The target was an MbtH protein from the Terrabacteria group.

Target sequence: MDDASVKVLVNHEEQYSLWPDFLAVPAGWKETGVSGSKEECLSYVREVWTDMRPLSLRRQMEESAAAGA

Starting antibody Fv, with its heavy chain (HC) and light chain (LC) each numbered sequentially: VH: EVQLQQPGPVLVKPGASVRMSCKASGYTFTDISINWVKQSHGKSLEWIGIIKPKNGKTKYNQKFKGKATLTVDTSSSTAYMELNSLTSEDSAVYYCTRASYDGNLTSAMAYWGQGTSVTVSS VL: DVVLTQTPLSLPVNIGDQASISCKSTKSVALSDELNFLDWYLQKPGQSPQLLIYLASNRYSGVPDRFSGSGSGTDFTLKISRVEAEDLGVYYCFQSLLPFTFGSGTKLEIK

Structure prediction before any mutation:
């Protein structure tokens, strides 16, 4: 358990990244609260990041689709 | 200005323990982890361990488990390292370090204390 | 544990020479294709180590542009395009992804 070396970060665009657990979080990113081995963190990211488009792009595409309707 | 202040040289006897301090200033102490690094005379640098001041969580180099104990006192913005059961192999300079944090630059040890020289002498 | 092996261990140069130092790790220090947790430090005689390069290729604030870092995964290089007297000392690579480790060191010294 003390072998946790990586944590999962998320930004305002709902994009995910891995980061070393003991290092400070880069600007624009927040901790998700998930940490563990690289493999465990990648598994979490695969489960939660199902639409890799940035949030702002997703909103733009939804707005365009609604206007056409 | 970020500073890590460490005490000057100490002379200790074999078998004793020593606790050295690292007083942080110029930033919010609980935001960023503190590393400890050993440098024996004529030898390279060795990472001892790291502590998160926010919750006291630590990670150690396997070589130093049982030898070194890292703690913090958040009320005084001070990190501590205790070395037990001292031998001549523990004679070294010990640094505390902190990562750079300036928004985009978060991973490297940009700030180093001046080091505490420990001499174990019979 | 990740072992960082630096070559050469001693690098004699004349002022003005180009210098190149290798650091090789036993395991990848990358979290992604572009994120390599490998740093370079210089320790001048009688001083604490100082940061030169972070995340493989980024110069830290105030570091002259004659220093450059490159590499990825397991193989990294520090280059000094024109060595100056203030560049002499011991260079260390350092990885901060797995249990943190320093390289063996490379002493840059005058011939």
């Amino acid at each position: 358990m003390d072998d946790a070396s990586v944590k999962v970060l998320v930004n305002h665009e709902e994009q995910y990244s891995l980061w070393p657990d003991f290092l400070a979080v880069p600007a624009g990113w927040k901790e998700t609260g998930v940490s563990g081995s690289k493999e465990e963190c990648l598994s979490y990211v695969r489960e939660v990041w199902t639409d890799m488009r940035p949030l702002s792009l997703r909103r733009q595409m939804e707005e365009s689709a609604a206007a056409g309707a | 200005e970020v500073q890590l202040q460490q005490p000057g040289p100490v002379l200790v006897k074999p078998g004793a323990s020593v606790r050295m301090s690292c007083k942080a200033s110029g930033y919010t102490f609980t935001d960023i982890s503190i590393n400890w690094v050993k440098q024996s005379h004529g030898k390279s640098l060795e990472w001892i361990g790291i502590i998160k001041p926010k919750n006291g969580k630590t990670k150690y180099n396997q070589k130093f488990k049982g030898k070194a104990t890292l703690t913090v006192d958040t009320s005084s913005s001070t990190a501590y390292m205790e070395l037990n059961s001292l031998t001549s192999e523990d004679s070294a300079v010990y640094y505390c370090t902190r990562a750079s944090y300036d928004g985009n630059l978060t991973s490297a040890m940009a700030y180093w204390g001046q080091g505490t020289s420990v001499t174990v002498s019979s | 544990d990740v072992v960082l092996t630096q070559t050469p261990l001693s690098l004699p140069v004349n002022i003005g020479d180009q210098a190149s130092i290798s650091c090789k790790s036993t395991k990848s220090v990358a979290l992604s294709d572009e994120l390599n947790f490998l740093d370079w430090y210089l320790q001048k005689p009688g001083q604490s180590p100082q940061l030169l390069i972070y995340l493989a290729s980024n110069r830290y604030s105030g570091v002259p542009d004659r220093f450059s870092g490159s590499g990825s995964g397991t193989d990294f290089t520090l280059k000094i395009s024109r060595v100056e007297a203030e560049d002499l000392g011991v260079y260390y690579c350092f990885q901060s992804l797995l249990p943190f480790t320093f390289g063996s060191g490379t002493k840059l010294e005058i011939k």

The structures and binding effects described here, however plausible, were computed and not measured.

The first variant combined HC K54Y in CDR-H2 with LC L98Q in CDR-L3. Neither original residue had a steady contact with the target. The predicted outcome was a loss of affinity relative to the parent, the best design so far. The variant could not be placed on the target with confidence, so the contacts offered no explanation, and the starting design remained the parent.

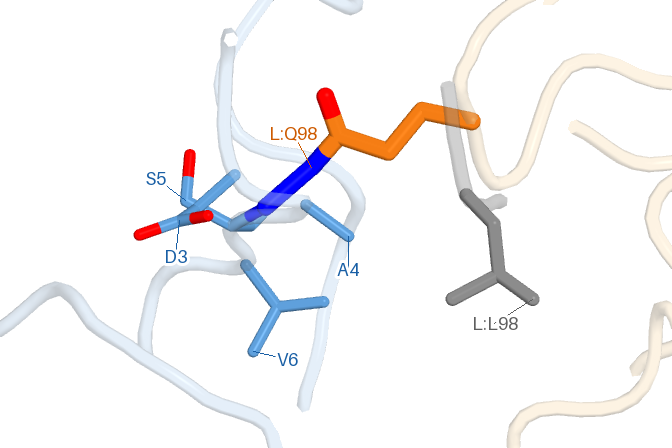
LC L98Q beside target Asp3, Ala4, Ser5 and Val6, with the old side chain gray, the new one orange and the target's residues blue. Each close-up shows one of several predicted models, with close polar atoms joined by dashes; the text counts only contacts that most of the models share.

The next variant carried HC I32V and I34M in CDR-H1, where neither isoleucine engaged the target, and LC S96T in CDR-L3, where the serine grazed target Pro20 and Leu23. Predicted affinity stayed about the same. The new HC residues made no lasting contact, while LC Thr96 packed against target Leu23. Its extra methyl group seemed to fit that nonpolar neighbor, but the combination brought no clear benefit and was not kept.

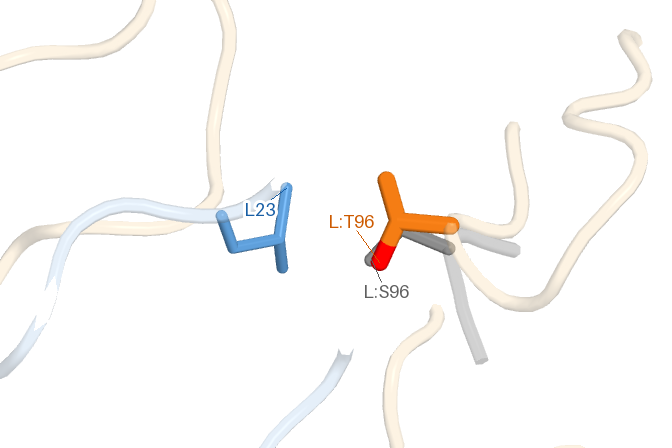
LC S96T beside target Leu23.

HC I32V was then joined by HC T106I and S107V in CDR-H3. HC Ile32 had no steady contact and HC Ser107 only brushed target Leu23, but HC Thr106 packed on target Ala24 and hydrogen-bonded to its backbone. For this variant, the modelled strength of binding shrank, and the parent stood. No reliable pose emerged. Isoleucine lacks the hydroxyl of threonine, so a lost hydrogen bond was one possible cause, although the replacements were not separated.

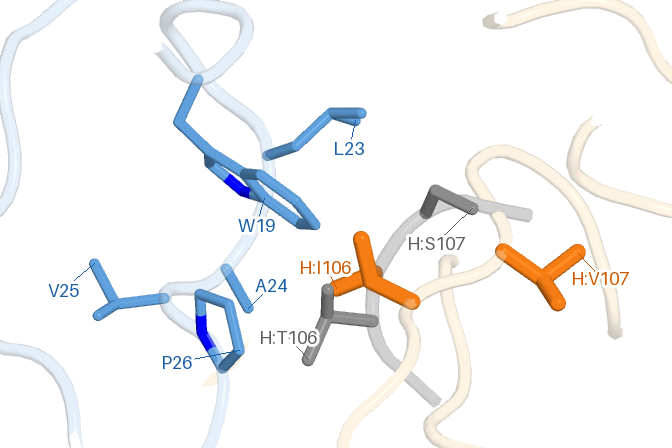
HC T106I and S107V with target Trp19, Leu23, Ala24, Val25 and Pro26.

LC F37I in CDR-L1 was paired with LC L97T in CDR-L3. The ring of LC Phe37 lay against target Trp19, Pro20 and Leu23, and LC Leu97 lightly touched target Pro20. The prediction was a loss of affinity, and the pair was dropped. The pose was uncertain, but a smaller, branched side chain would plausibly cover those three nonpolar residues less well than a broad ring.

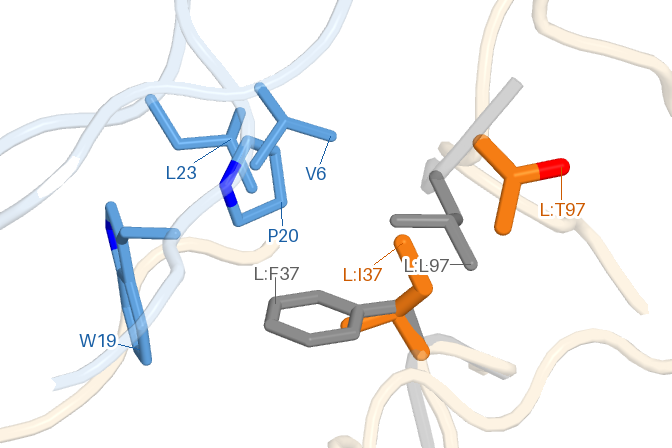
LC F37I and L97T, laid onto the parent's pose, with target Val6, Trp19, Pro20 and Leu23.

HC I50E and LC L35P replaced two nonpolar contacts: HC Ile50 in CDR-H2 rested on target Phe22, and LC Leu35 in CDR-L1 on target Trp19. Predicted affinity went down, leaving the parent in place. Without a dependable pose, the cause could only be inferred. Glutamate would put a charge against an aromatic ring and near the acidic target Asp21, while proline would shorten the side chain and constrain the loop.

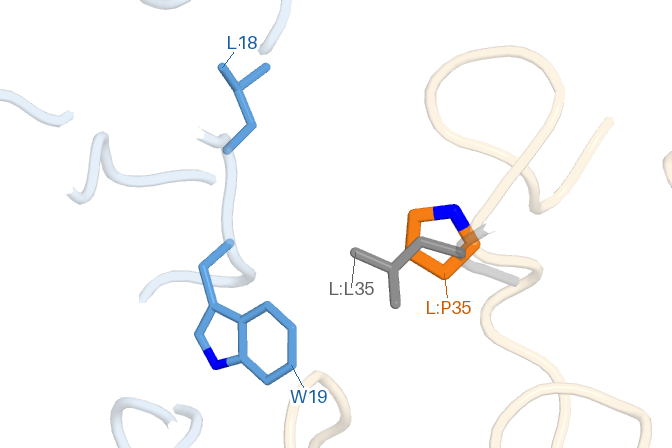
LC L35P, laid onto the parent's pose, with target Leu18 and Trp19.

Another variant combined LC F37W with LC F100I in CDR-L3. Both phenylalanines packed on target Leu23, and LC Phe37 also covered target Trp19 and Pro20. The computed strength of binding persisted at about the parent's level, and neither replacement was adopted. Tryptophan preserved a flat aromatic face and isoleucine a nonpolar surface, which might explain the tolerance, though the binding geometry was left unresolved.

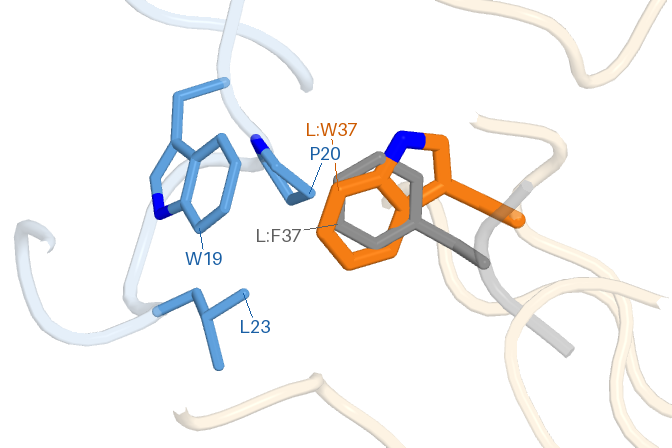
LC F37W with target Trp19, Pro20 and Leu23.

HC K57Y in CDR-H2 came together with LC L97I. HC Lys57 formed a salt bridge with target Asp21 and leaned on target Phe22, while LC Leu97 skimmed target Pro20. The predicted outcome was essentially no change in affinity, so the parent was retained. Tyrosine could not form the salt bridge, yet its ring might have compensated against target Phe22. The pose was too uncertain to show whether it did.

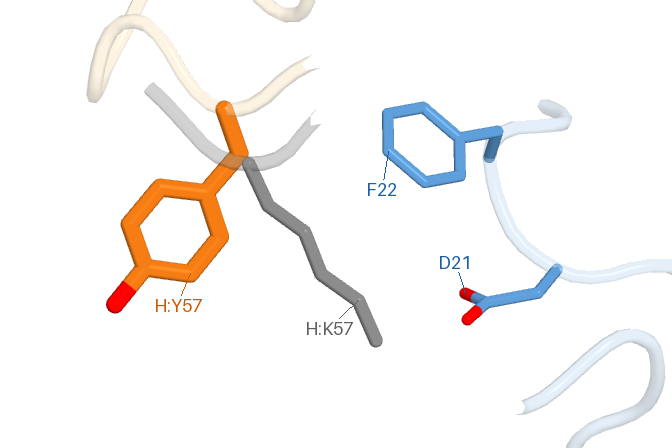
HC K57Y with target Asp21 and Phe22.

LC F37Q and L97W exchanged the ring on target Trp19, Pro20 and Leu23 for a polar amide, and the leucine at the edge of target Pro20 for a bulky indole. Predicted affinity fell, and the variant was set aside with no trustworthy pose. Glutamine was probably a poor partner for this nonpolar patch, although crowding by the new tryptophan could also have contributed.

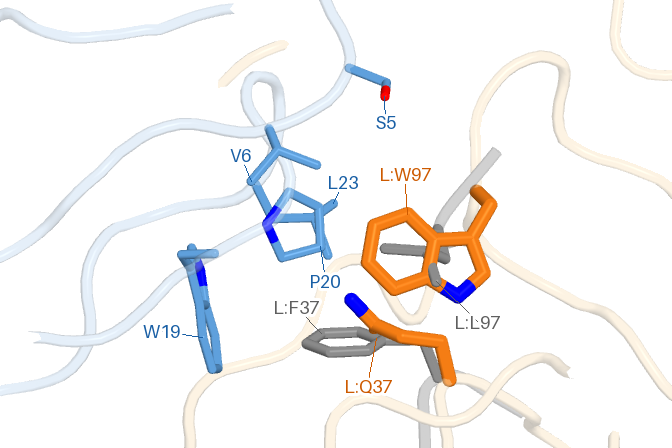
LC F37Q and L97W, laid onto the parent's pose, with target Ser5, Val6, Trp19, Pro20 and Leu23.

LC F37L and L97A put smaller nonpolar residues in place of the same phenylalanine and leucine, which shared target Pro20. The modelled strength of binding shrank, again without a clear pose, and the parent was unchanged. Of the replacements at LC position 37, only the aromatic one had held level. This suggested a need for a ring, with the caveat that all the others had been accompanied by a change at LC position 97.

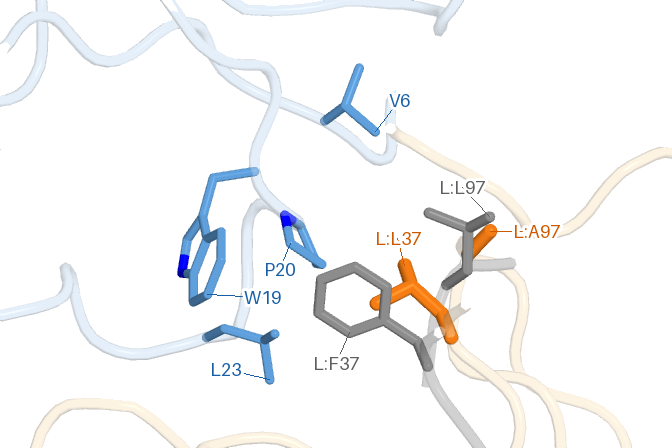
LC F37L and L97A with target Val6, Trp19, Pro20 and Leu23.

HC N104R in CDR-H3 was combined with LC L98P, replacing two residues that had no steady hold on the target. The prediction was a gain of affinity, and this variant became the parent. LC Pro98 packed against target Ser5, Pro20 and Phe22, and its backbone hydrogen-bonded to that of target Ser5. HC Arg104 only brushed target Pro26 and Ala27, while HC Ser33 gained packing on target Phe22. Proline restricts the backbone and may have held CDR-L3 in a shape that suited the target, but a contribution from the arginine could not be excluded.

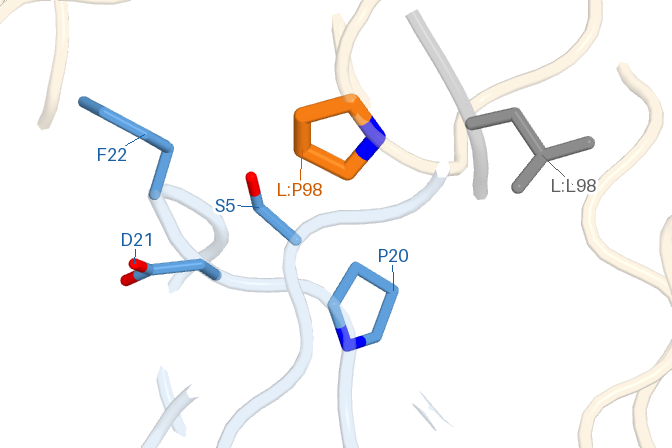
LC L98P with target Ser5, Pro20, Asp21 and Phe22.

On this parent, HC L105N in CDR-H3 was paired with LC L97I. HC Leu105 had no lasting contact, and LC Leu97 now packed on target Pro20. Predicted affinity went up, and both replacements were carried forward. HC Asn105 also stayed clear of the target, and LC Ile97 lightly touched target Ser5, Val6 and Pro20. LC Pro98 lost its hydrogen bond, and both it and HC Ser33 lost their packing on target Phe22. The contacts therefore did not explain the gain.

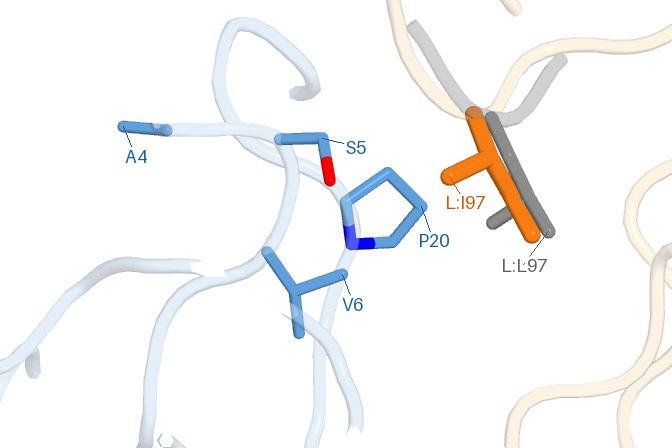
LC L97I with target Ala4, Ser5, Val6 and Pro20.

HC R104T and S107A both lay in CDR-H3, where the arginine no longer had a steady contact and the serine just reached target Leu23. The computed strength of binding was roughly unchanged, and the parent was kept. Neither new residue engaged the target, suggesting that these side chains mattered little to the interface.

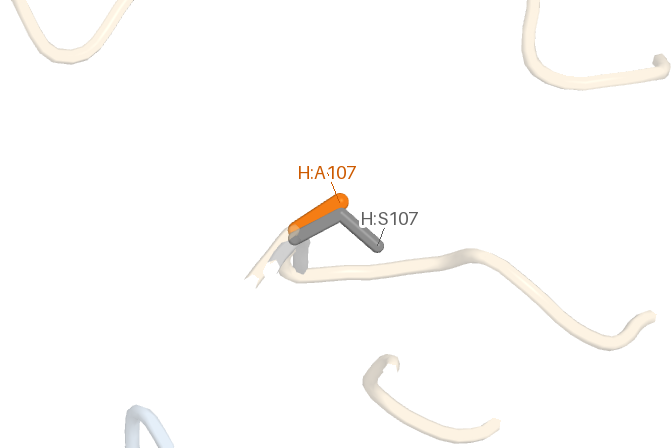
HC S107A, with no target residue close enough to be drawn.

HC K59R in CDR-H2 was introduced with LC A30V in CDR-L1. HC Lys59 hydrogen-bonded to the backbone of target Asp2 and Ala4 and packed on target Phe22, and the backbone of LC Ala30 bonded to target Lys38. The predicted outcome was no appreciable change in affinity. HC Arg59 bonded to the backbone of target Asp3 and Ala4 and packed on target Asp3 and Phe22. LC Val30 kept the bond to target Lys38, which needed no particular side chain. Hydrogen bonds also appeared from LC Ser32, Asp33 and Pro98 to target Leu18, Ser17 and Ser5, respectively. These added contacts brought no evident advantage, and the variant was not adopted.

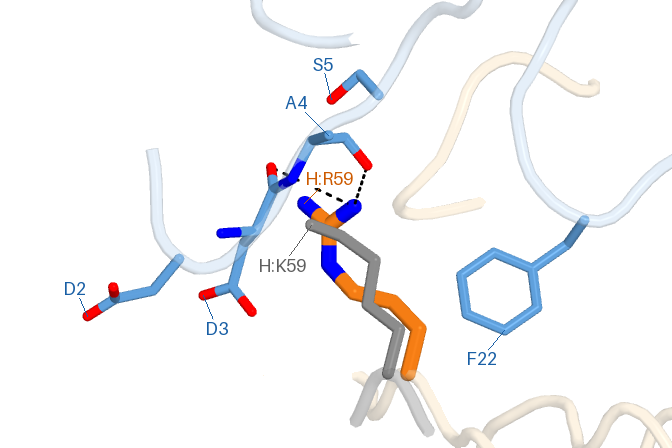
HC K59R with target Asp2, Asp3, Ala4, Ser5 and Phe22.

HC K57E and LC P98Y replaced the lysine that contacted target Asp21 and Phe22 and the proline that rested on target Ser5 and Pro20. Predicted affinity dropped sharply, and the parent stood. The pose shifted: HC Glu57 made no steady contact, and LC Tyr98 lay against target Asp3 and Ala4. HC Lys52 lost its own salt bridge to target Asp21 and its packing on target Phe22, and HC Ser33 lost its bond to the backbone of that phenylalanine. New packing by HC Trp47 and LC Ser96 and Phe100 did not compensate. Repulsion between the glutamate and target Asp21 was a likely cause, as was a bulky ring in the proline's place.

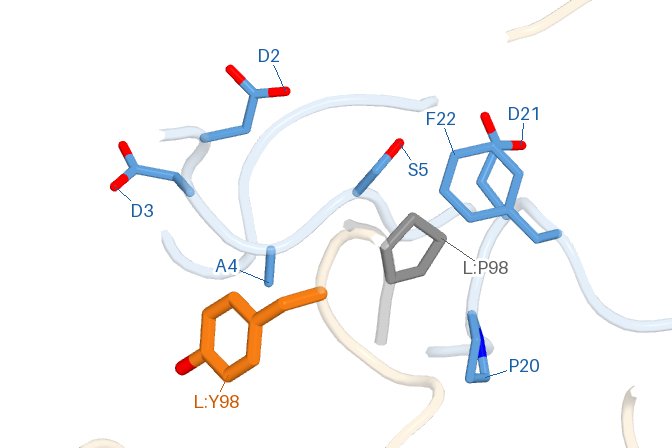
LC P98Y with target Asp2, Asp3, Ala4, Ser5, Pro20, Asp21 and Phe22.

HC K59R was next combined with HC M109E in CDR-H3 and LC S96T. HC Lys59 held the backbone of target Asp2 and Ala4 and touched target Phe22, HC Met109 had no steady contact, and LC Ser96 grazed target Pro20 and Leu23. The modelled strength of binding grew, and this variant became the parent.

HC Arg59 again bonded to the backbone of target Asp3 and Ala4 and packed on target Asp3 and Phe22, while LC Pro98 regained its bond to target Ser5. LC Thr96 kept the serine's light contacts, and HC Glu109 made none. In CDR-H3, HC Tyr101 moved from target Ala24 to Leu23, HC Asp102 packed on target Pro26, and HC Gly103 lost a backbone bond to target Ala27. Because HC K59R and LC S96T had each appeared in neutral variants, the glutamate may have helped by reshaping the loop, but its effect was not isolated.

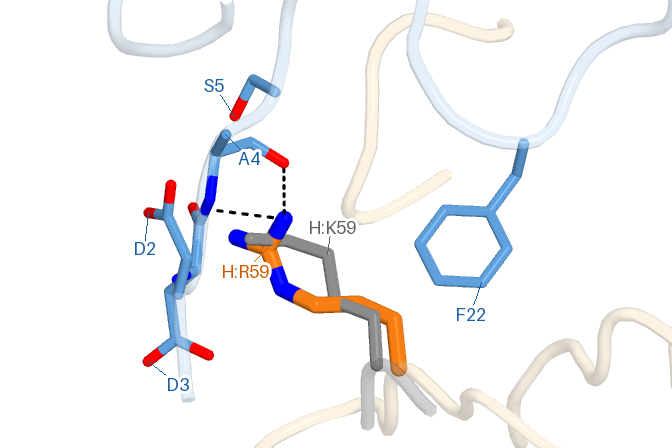
HC K59R near target Asp2, Asp3, Ala4, Ser5 and Phe22.

HC S33Y in CDR-H1 was paired with the reversion HC R59K. The serine hydrogen-bonded to the backbone of target Phe22, and the arginine contacted target Asp3, Ala4 and Phe22. The prediction was a loss of affinity, and the parent was retained. HC Tyr33 packed on target Phe22 and Leu23 without the hydrogen bond, and HC Lys59 did not hold target Asp3. LC Thr96 and Phe100 gained packing, but the salt bridge of HC Lys57 and the backbone bond of LC Pro98 disappeared. The large ring may have disturbed the polar contacts around target Phe22, though the reversion could have shared the blame.

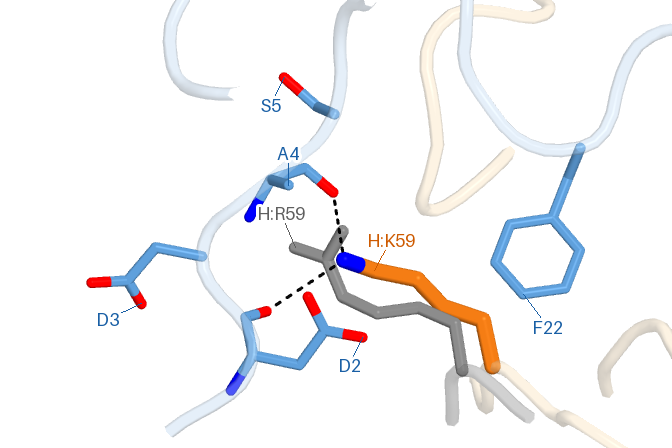
HC R59K with target Asp2, Asp3, Ala4, Ser5 and Phe22.

HC Y101F removed the hydroxyl from a CDR-H3 ring that packed on target Leu23, and LC I97L reverted a residue that skimmed target Ser5, Val6 and Pro20. Predicted affinity went down, and neither was kept. HC Phe101 packed on target Trp19 instead, HC Asp102 lost target Pro26, and LC Leu97 settled on target Pro20. The hydroxyl may have helped to position CDR-H3. Isoleucine at LC position 97 may also have mattered, since it had arrived with an earlier gain.

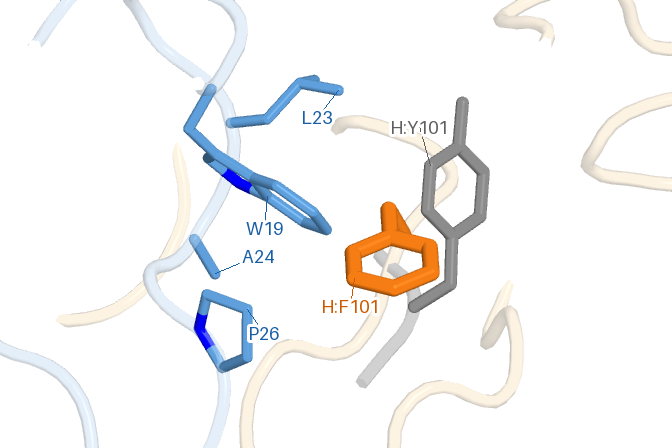
HC Y101F with target Trp19, Leu23, Ala24 and Pro26.

LC T96S and P98D both altered CDR-L3. The threonine lightly touched target Pro20 and Leu23, and the proline packed on target Ser5 and Asp21 while bonding to Ser5 through its backbone. The computed strength of binding shrank greatly, and the parent stood. LC Ser96 packed on target Leu23, and LC Asp98 kept only packing on target Ser5. HC Lys52 made further contacts with target Asp21, but HC Arg59 lost packing on target Asp3 and HC Asp102 on target Pro26. Since serine had been tolerated in earlier parents, the aspartate was the likelier cause: it loosened the loop and put a negative charge near target Asp21.

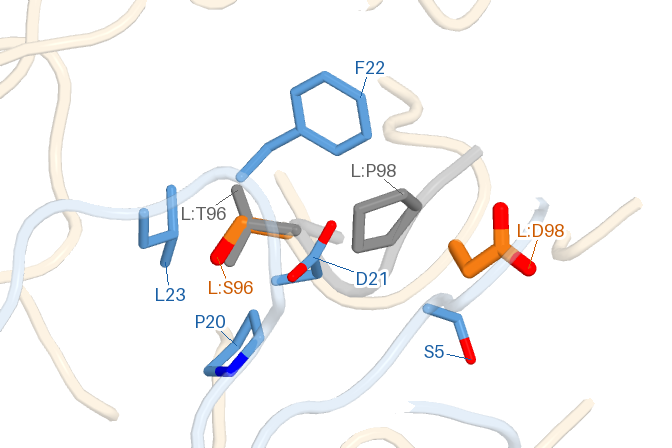
LC P98D and T96S with target Ser5, Pro20, Asp21, Phe22 and Leu23.

The best design overall carried HC K59R, N104R, L105N and M109E with LC S96T, L97I and L98P. Its predicted binding was far better than that of the starting antibody, and its interface was modelled with moderate confidence.

Final sequence: VH: EVQLQQPGPVLVKPGASVRMSCKASGYTFTDISINWVKQSHGKSLEWIGIIKPKNGKTRYNQKFKGKATLTVDTSSSTAYMELNSLTSEDSAVYYCTRASYDGRNTSAEAYWGQGTSVTVSS VL: DVVLTQTPLSLPVNIGDQASISCKSTKSVALSDELNFLDWYLQKPGQSPQLLIYLASNRYSGVPDRFSGSGSGTDFTLKISRVEAEDLGVYYCFQTIPPFTFGSGTKLEIK

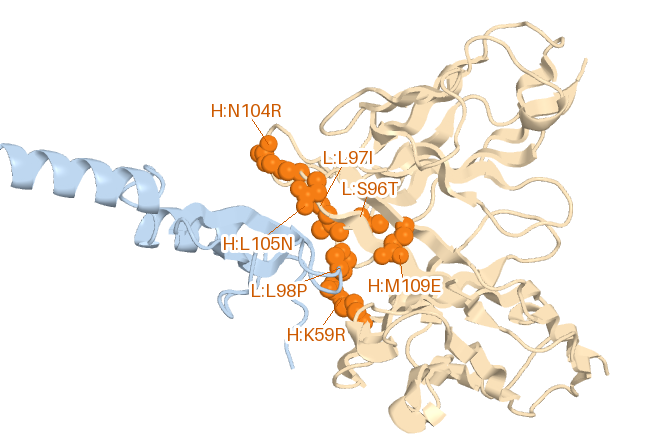
The whole final complex, with the target pale blue, the binder pale orange and the side chains that differ from the start as orange spheres.

The predictions favored a binder that covered the target's nonpolar stretch of Trp19, Pro20, Phe22 and Leu23. LC Leu31, Leu35, Phe37 and Phe100 supplied much of that cover, with HC Ile50 on target Phe22 and HC Tyr101 on target Leu23. An aromatic ring appeared to suit LC position 37, and tyrosine fared better than phenylalanine at HC position 101. Around this core, the models favored positive side chains facing the target's acidic residues: HC Lys52 and Lys57 at target Asp21, although HC Lys52 also lay near the like charge of target Lys7, and HC Arg59 along target Asp3 and Ala4. A small hydrogen-bonding residue suited HC position 33, and proline at LC position 98 fitted against target Ser5. LC Ala30 held target Lys38 through its backbone, and HC Asp102 rested on target Pro26.

The same predictions disfavored acidic residues at HC positions 50 and 57 and LC position 98, large rings at HC position 33 and LC position 98, and nonaromatic residues at LC position 37. Every replacement had been tested in combination, so these preferences remained inferences about the individual positions.